# Questions and Answers on a Binder for an HU Family Protein

The target is an HU family DNA-binding protein from an uncultured Alistipes species; the sequence used may be one domain of it. HU proteins are small bacterial proteins that bind DNA and help organise the chromosome. The binder is a 71-residue minibinder.

Target sequence: MKSVIENCIKPLKNDKTMTKDELATKVAQKCGLSHSDALRAIEGMMTVMSGAFSSGENIYLRGFGTFKIVLRQAKNGRDISRNQEVSIPEHHAVKFIPCSRLKERVRKSNRCQH

Starting design: GLSDDEREMGRAYLNGFATALLIAGMDNMSDEEREEIKQWIREDIAILSKYDAPLAKDGVEILRKVLKNMS

Modelled complex:
């Protein structure tokens, strides 16, 4: 009970989520592109990334980080409400490892909000 | 899996647009950084220009517009 409470992940006070459309607007402004061109570029990246992940490839993006394909262990759990064992089979997953510069920027932005 | 050409084309596409994302995240860019980034984009365009695929053609078209804006 105590460890469950101490391990709870708390969301940020303000839930700010940028949509793909909003991201495309910012990319268009910064790169001198139309909104439609920026959106096409983002969708193309997503398509290429999806294909690479499906073939087991990691993706390194200079100045941003690495998307790494990892293998998650198979595990068994228990459905407490039904008192039954459930099985989660071994599976692949994508893990994002940000570069040092990105990690520092995130830490720095959070310092004044404590 | 993916052929060697599909992998080369995909890497060049991703590198080009990862570079565009770096631009979008920078508040200030030195002249040295600007020229380095322009060179990276030119290299990705050169690789993509080898291919007669819709992804490559779209990549070249859009990355050329990025370069033009950086003049």
């Amino acid at each position: 009970m105590k460890s469950v409470i101490e391990n709870c992940i708390k969301p940020l006070k303000n839930d700010k989520t940028m949509t793909k459309d909003e991201l495309a607007t910012k990319v268009a402004q910064k790169c001198g592109l139309s909104h439609s061109d920026a959106l096409r570029a983002i969708e193309g990246m997503m398509t290429v990334m999806s294909g690479a992940f499906s073939s087991g490839e990691n993706i390194y993006l200079r100045g941003f980080g690495t998307f790494k394909i990892v293998l998650r262990q198979a595990k068994n759990g228990r459905d407490i409400s039904r008192n039954q064992e459930v099985s989660i089979p071994e599976h692949h997953a994508v893990k994002f490892i940000p570069c040092s510069r990105l990690k520092e920027r995130v830490r720095k932005s959070n310092r004044c909000q404590h | 899996g993916l052929s060697d050409d599909e992998r080369e084309m995909g890497r060049a596409y991703l590198n080009g647009f990862a570079t565009a994302l770096l631009i979008a995240g920078m508040d200030n860019m030195s002249d040295e950084e600007r020229e380095e980034i322009k060179q990276w984009i030119r290299e990705d365009i050169a690789i993509l220009s080898k291919y007669d695929a819709p992804l490559a053609k779209d990549g070249v078209e859009i990355l050329r517009k990025v370069l033009k804006n950086m003049s």

The site on the target mixes greasy and charged surface. Its helices offer A41, M45, V48 and M49, with D37 and R40 nearby; its strands add I59, L61 and R62; E57 and L33 lie in loops, and R101 and R105 in another helix. The binder meets this surface mostly with helix 1 and helix 3.

Every structure and every effect on binding described here was computed by a structure prediction model, and none was measured. "The parent" means the best design so far, beginning with the starting design. Each variant is built on the parent, and its mutations carry forward only if it ranks better.

## 1. R7K/I62F

How does the parent respond to R7K in helix 1 together with I62F in helix 3?

Prediction: The variant ranks far worse, so the parent stays. In the parent, R7 pairs with the target's E57, and I62 sits against the target's L33, D37, R40 and A41. The variant's pose is too uncertain to read new contacts. F62 may simply be too large for the space I62 fills.

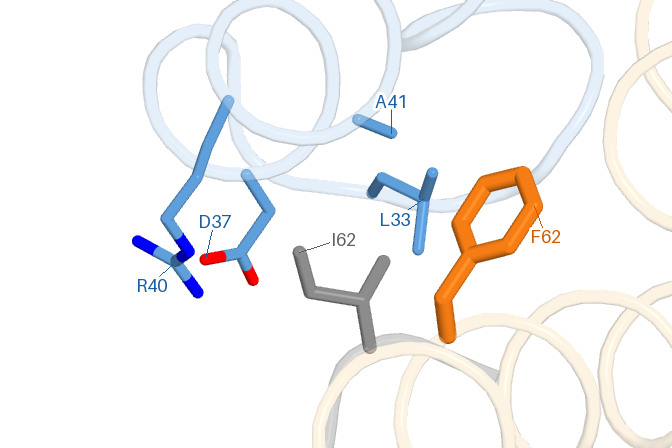
I62F, with the old side chain in gray, the new one in orange and the target's L33, D37, R40 and A41 in blue. Here and below, any dashes link polar atoms that lie close in one sampled model; the text follows the consensus of the predictions, so the two can differ.

## 2. R7P/L14R

What if R7P and L14R, both in helix 1, are made together?

Prediction: Binding is predicted to weaken severely, and the parent is kept. L14 lies among the target's M45, V48, M49 and I59, while R7 holds a salt bridge to the target's E57. The model gives no reliable placement for either replacement. A positive charge at position 14 probably suits such greasy surroundings poorly.

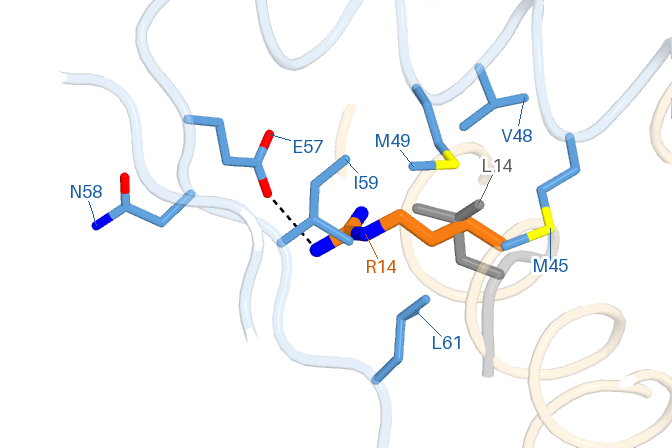
L14R, drawn with the target's M45, V48, M49, E57, N58, I59 and L61.

## 3. R7A/L14F/G25N/I62Q

Can the parent take R7A and L14F in helix 1, G25N in the loop after it, and I62Q in helix 3?

Prediction: This variant scores far below the parent, which remains in place. The parent's contacts at these positions are the R7 salt bridge, the greasy contacts of L14 and I62, and a hydrogen bond from G25's backbone to the target's R105. None can be traced with confidence in the variant. Polar Q62 probably replaces I62 poorly, but four mutations came together and their shares are unknown.

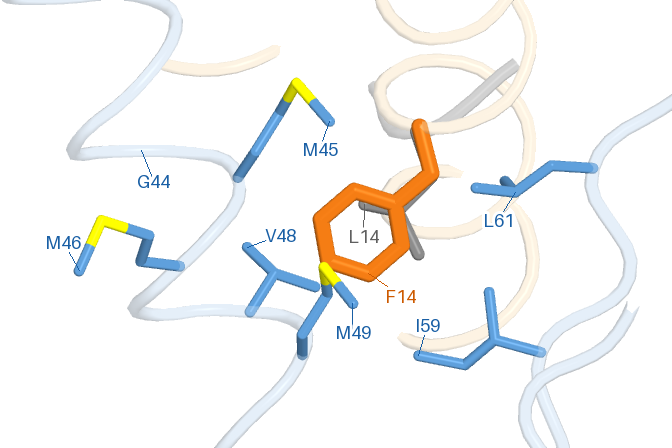
L14F, drawn with the target's G44, M45, M46, V48, M49, I59 and L61.

## 4. M9F/M26F/N69H

What do M9F in helix 1, M26F in the loop and N69H in helix 3 do as a set?

Prediction: The variant ranks better and becomes the parent, carrying all three mutations forward. M9 and M26 had no steady contact with the target; F9 now grazes V48, and F26 rests on R101. H69 keeps N69's contacts with C31 and G32 and adds a hydrogen bond to the backbone of K30. The binder's L2 also gains contact with S55 and E57. Larger side chains at 9 and 26 may help by covering more surface, though no mutation was tested alone.

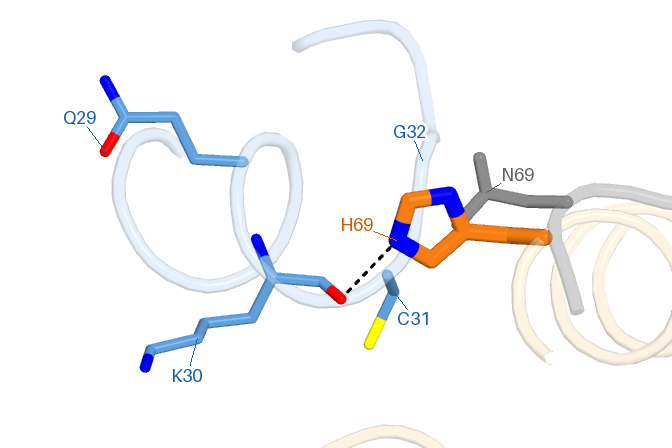
N69H, drawn with the target's Q29, K30, C31 and G32.

## 5. F9Y/A20L/F26Q/D58E

Does the new parent change when it receives F9Y and A20L in helix 1, F26Q in the loop and D58E in helix 3?

Prediction: It scores about level with the parent, which is retained. L20 gains contact with the target's V27 and C31, and E58 keeps D58's salt bridge to R40. Against that, F26's contact with R101 disappears, although Q26 makes a backbone hydrogen bond to K30, and L2 loses S55 and E57. The gains and losses may roughly cancel.

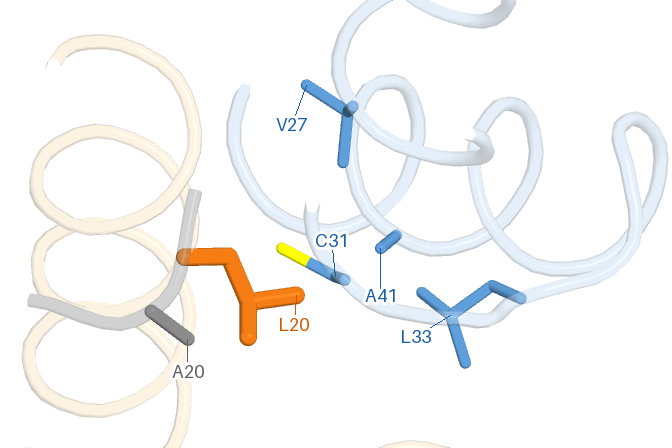
A20L, drawn with the target's V27, C31, L33 and A41.

## 6. L14A/E61D/H69N

How does the parent fare with L14A in helix 1 and E61D and H69N in helix 3?

Prediction: The variant is expected to hurt binding, so none of its mutations is kept. L14 touches the target's M45, V48, M49 and I59, whereas A14 only brushes M45 and L61. D61 comes near D37, which carries the same charge. N69 still contacts C31 and G32 and makes a hydrogen bond to C31's backbone in place of K30's. The small A14 probably leaves greasy surface uncovered.

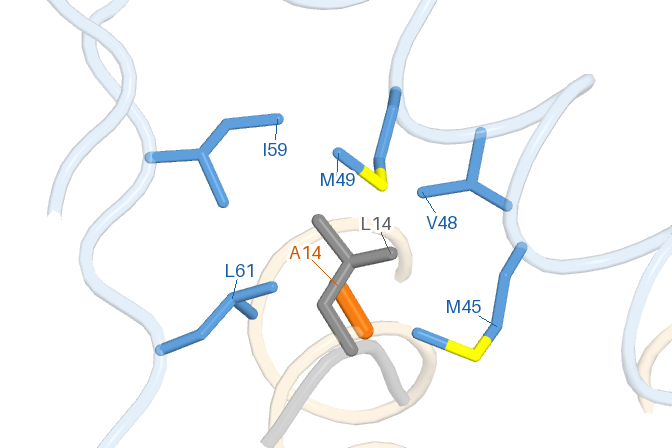
L14A, drawn with the target's M45, V48, M49, I59 and L61.

## 7. F9Y/L14Y/D27A

What follows from F9Y and L14Y in helix 1 plus D27A in the loop?

Prediction: The variant ranks far worse, and the parent stands. Y14 keeps V48 and I59 and gains L61, but gives up the target's M45 and M49. The binder's R11 gains a salt bridge to E57, while N15 loses its hydrogen bond to the backbone of R62. Y14 is larger than L14 and carries a polar group, which may fit this greasy spot less well.

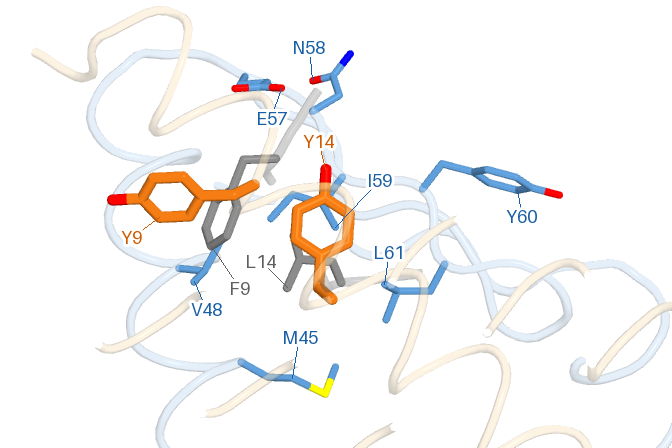
L14Y and F9Y, drawn with the target's M45, V48, E57, N58, I59, Y60 and L61.

## 8. F9L/T19S/I62V

Would F9L and T19S in helix 1, with I62V in helix 3, improve the parent?

Prediction: No; the variant scores below the parent, which is kept. V62 holds on to the target's L33 but loses D37, R40 and A41. L9 no longer reaches V48, and S19 meets R62 as lightly as T19 did. V62's smaller side chain probably accounts for its lost contacts, though the other mutations may share in the result.

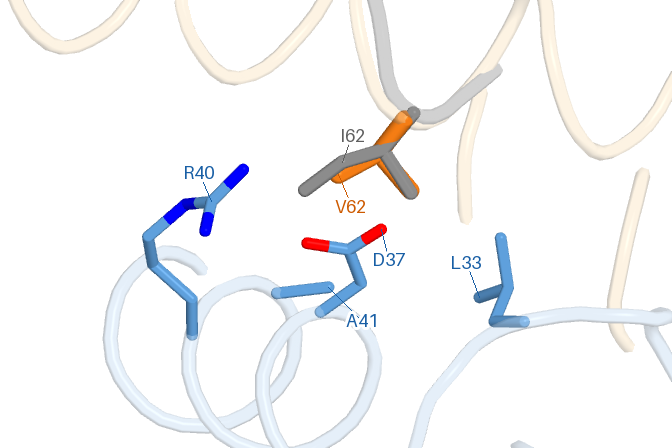
I62V, drawn with the target's L33, D37, R40 and A41.

## 9. R7A/D27E/D58L

What becomes of the parent when R7A in helix 1, D27E in the loop and D58L in helix 3 are combined?

Prediction: Binding is predicted to weaken, and the parent does not change. A7 has no salt bridge to the target's E57, and L58 still touches R40 but cannot pair with its charge. E27 loses the slight contact D27 had with K30. The loss of two charge pairs is a likely cause.

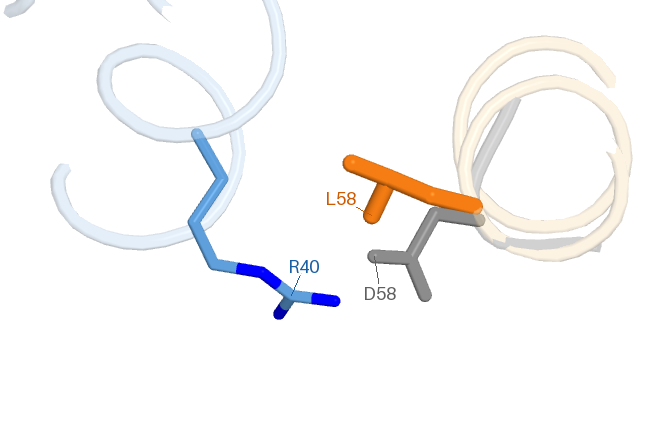
D58L, drawn with the target's R40.

## 10. R7P/A18R

How well does helix 1 accept R7P along with A18R?

Prediction: The variant scores far below the parent, so neither mutation is adopted. A18 contacts only the target's L61. R18 reaches L61, R62 and F64 and makes a hydrogen bond to R62's backbone, but P7 loses the salt bridge to E57. One likely cost is R18's positive charge close to that of the target's R62.

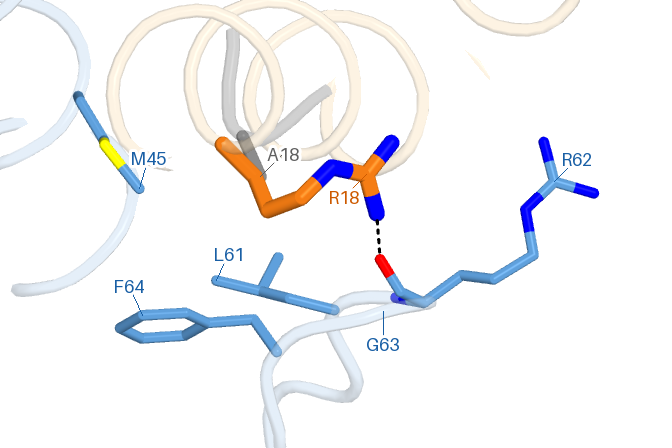
A18R, drawn with the target's M45, L61, R62, G63 and F64.

## 11. G10V/N15E/F17Y/F26W

What is the result of G10V, N15E and F17Y in helix 1 with F26W in the loop?

Prediction: The variant ranks worse, and the parent remains. Y17 and W26 keep the contacts of the residues they replace, and V10 gains firmer contact with the target's V48. N15 makes hydrogen bonds to the backbones of Y60 and R62; E15 trades them for a salt bridge to R62. That charge pair may not repay the lost hydrogen bonds.

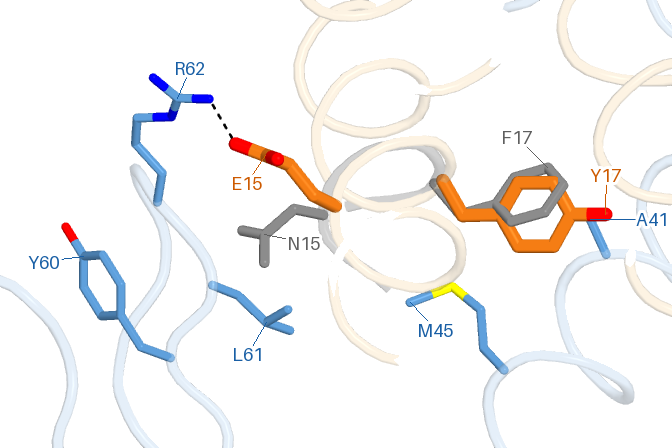
F17Y and N15E, drawn with the target's A41, M45, Y60, L61 and R62.

## 12. L2V/A18F/A20K/L22S

Can the parent absorb L2V near its start and A18F, A20K and L22S in helix 1?

Prediction: It is expected to be hurt badly, and the parent is preserved. F18 adds the target's M45 and F64 to A18's contact with L61, and K20 touches C31 more firmly. V2, however, loses E57 and only skims S55. The contacts alone do not explain so large a drop; F18's bulk may strain a place that held a small residue.

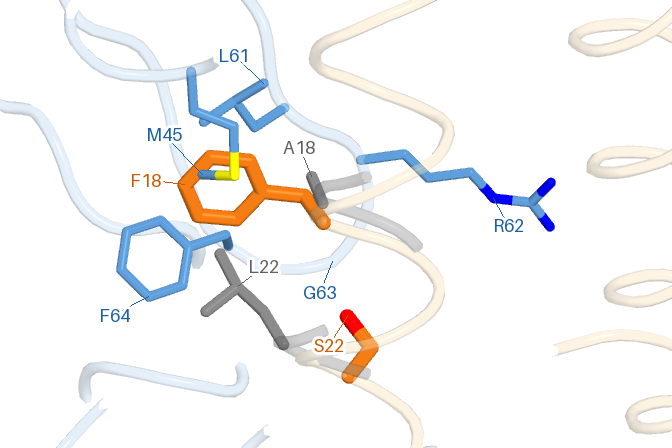
A18F and L22S, drawn with the target's M45, L61, R62, G63 and F64.

## 13. L14F/E61L/K65F

What if L14F in helix 1 is joined by E61L and K65F in helix 3?

Prediction: The variant ranks far worse and is set aside. In the parent, L14 covers greasy target residues, E61 lies lightly against R40, and K65 contacts L33 and forms a salt bridge with D37. The variant's own contacts cannot be read reliably. An uncharged F65 cannot keep the charge pair with D37, a probable part of the loss.

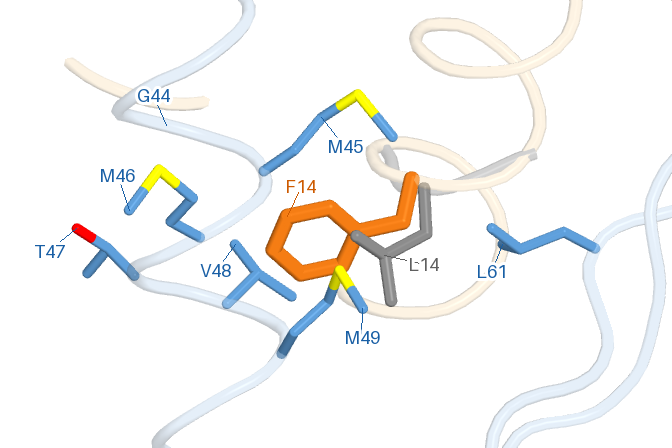
L14F, laid onto the earlier design's pose, with the target's G44, M45, M46, T47, V48, M49 and L61.

## 14. Y13E/F17L/L21E/G25S

How does the parent cope with Y13E, F17L and L21E in helix 1 and G25S in the loop?

Prediction: Binding is predicted to weaken greatly, and the parent holds. Y13 lies on the target's G44, M45 and V48, F17 on A41 and M45, and L21 on V27, while G25 has no steady contact. No dependable pose shows what replaces them. Two new negative charges in mostly greasy surroundings are a likely problem.

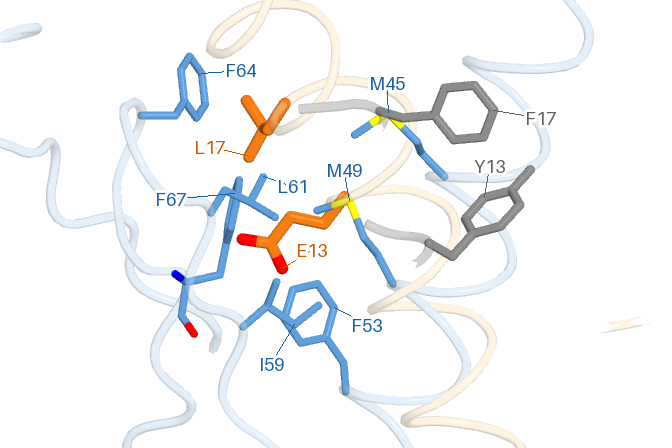
Y13E and F17L, laid onto the earlier design's pose, with the target's M45, M49, F53, I59, L61, F64 and F67.

## 15. A20L/G25A/F26N

Is there anything to gain from A20L in helix 1 with G25A and F26N in the loop?

Prediction: The variant ranks level with the parent, which is not replaced. L20 again gains the target's V27 and C31, and A25 lightly meets R105. N26 loses F26's contact with R101, and L21 loses V27. The added greasy contact may offset what is lost.

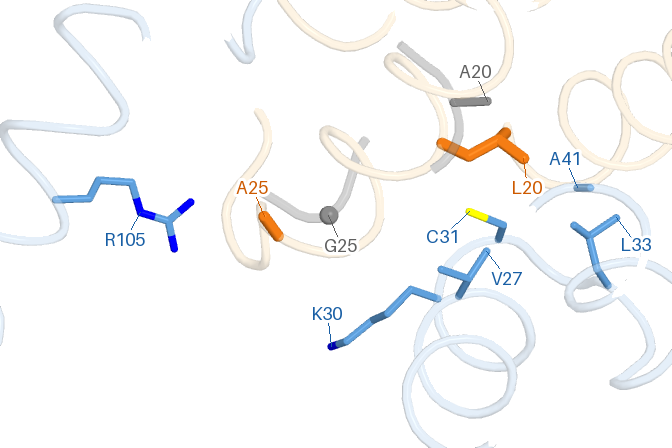
A20L and G25A, drawn with the target's V27, K30, C31, L33, A41 and R105.

## 16. L21V/I62F

What do L21V in helix 1 and I62F in helix 3 do to the parent?

Prediction: The variant scores far below it, and both mutations are dropped. F62 keeps the target's A41 but loses L33, D37 and R40, while V21 has only a light touch on V27. The binder's V66 also loses L33. F62's greater size probably disturbs the fit here.

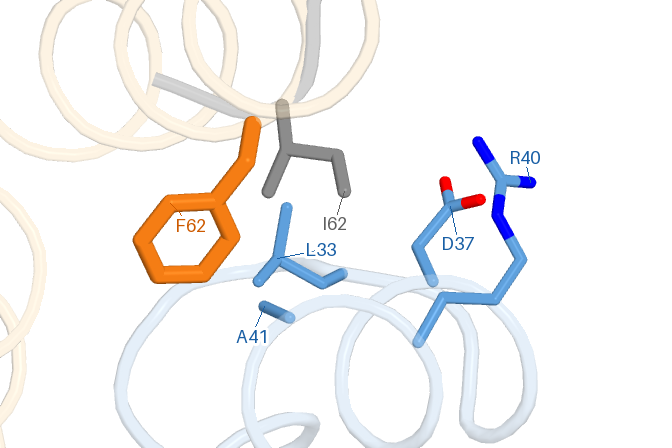
I62F, drawn with the target's L33, D37, R40 and A41.

## 17. I23M/K65V

Does the parent tolerate I23M in helix 1 and K65V in helix 3?

Prediction: The variant is expected to hurt binding, so the parent persists. Position 23 has no steady target contact before or after. V65 still rests on the target's L33, but K65's salt bridge to D37 is gone. Losing that charge pair is the likeliest reason, though K65V was not tested alone.

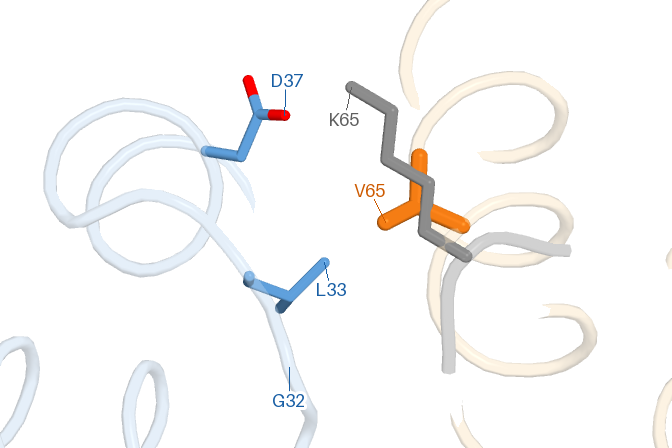
K65V, drawn with the target's G32, L33 and D37.

## 18. G10N/F17M

What happens when G10N and F17M are introduced together in helix 1?

Prediction: The variant ranks better and becomes the parent, with both mutations carried forward. N10 settles against the target's V48, which G10 only grazed, and M17 keeps F17's contacts with A41 and M45. These small changes do not fully explain the gain, since V10 also reached V48 in a variant that ranked worse.

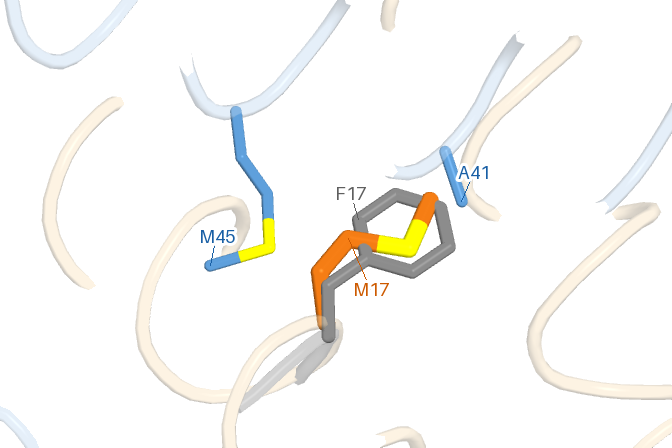
F17M, drawn with the target's A41 and M45.

## 19. T19S/D27Q/R34K/W40H

How does the parent respond to T19S in helix 1, D27Q in the loop, and R34K and W40H in helix 2?

Prediction: Binding is predicted to strengthen, and all four mutations are kept. Q27 gains a hydrogen bond and close contact with the target's R101, where D27 only skimmed K30. F26 moves from R101 to V27 and K30, and its backbone makes a hydrogen bond to R105. H40 still contacts R62, S19 touches it as lightly as T19 did, and position 34 stays clear of the target. Polar, uncharged Q27 probably suits R101, but the mutations were not separated.

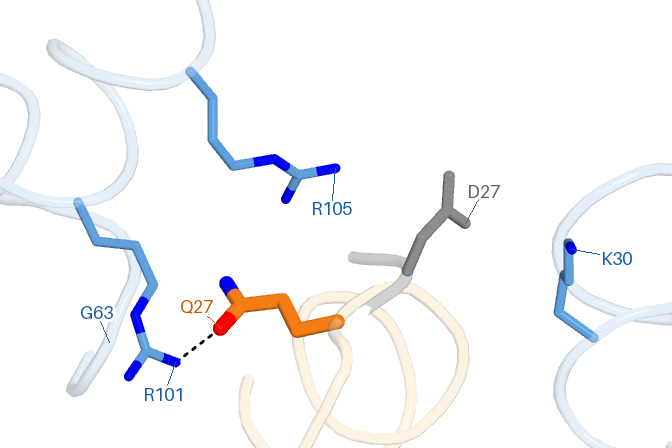
D27Q, drawn with the target's K30, G63, R101 and R105.

## The best design and what the target wants

The last variant is the overall best, and it ranks far better than the starting design.

Final design: GLSDDEREFNRAYLNGMASALLIAGFQNMSDEEKEEIKQHIREDIAILSKYDAPLAKDGVEILRKVLKHMS

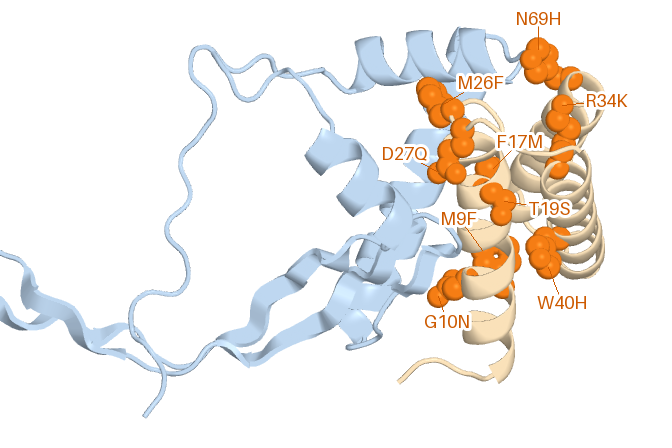
The whole final complex, with the target in pale blue, the binder in pale orange and the side chains that differ from the start as orange spheres.

For this target, the predictions favor a greasy centre framed by charge pairs. In helix 1, L14 should stay a mid-sized greasy residue against the target's M45, V48, M49 and I59: every variant with R, F, A or Y there ranked worse, though always alongside other mutations. Position 18 seems to want a small residue beside L61, as variants with R or F fell far. Position 17 suits M against A41 and M45, and N15 is best left to hydrogen-bond to the strand backbone.

In helix 3, I62 looks closely matched to L33, D37 and A41, since variants with F, Q or V all lost ground. K65 should keep its positive charge for D37, and D58 a negative one for R40; E58 kept that pair without loss. At the far end of helix 1, R7 likewise belongs opposite E57.

The edges allow more freedom. H69 near K30 and Q27 near R101 both arrived in variants that ranked better, while position 26 accepted F, Q or N with little change. What the predictions advise against is charge in the greasy centre, bulk at position 18, and trading away a salt bridge for a neutral side chain.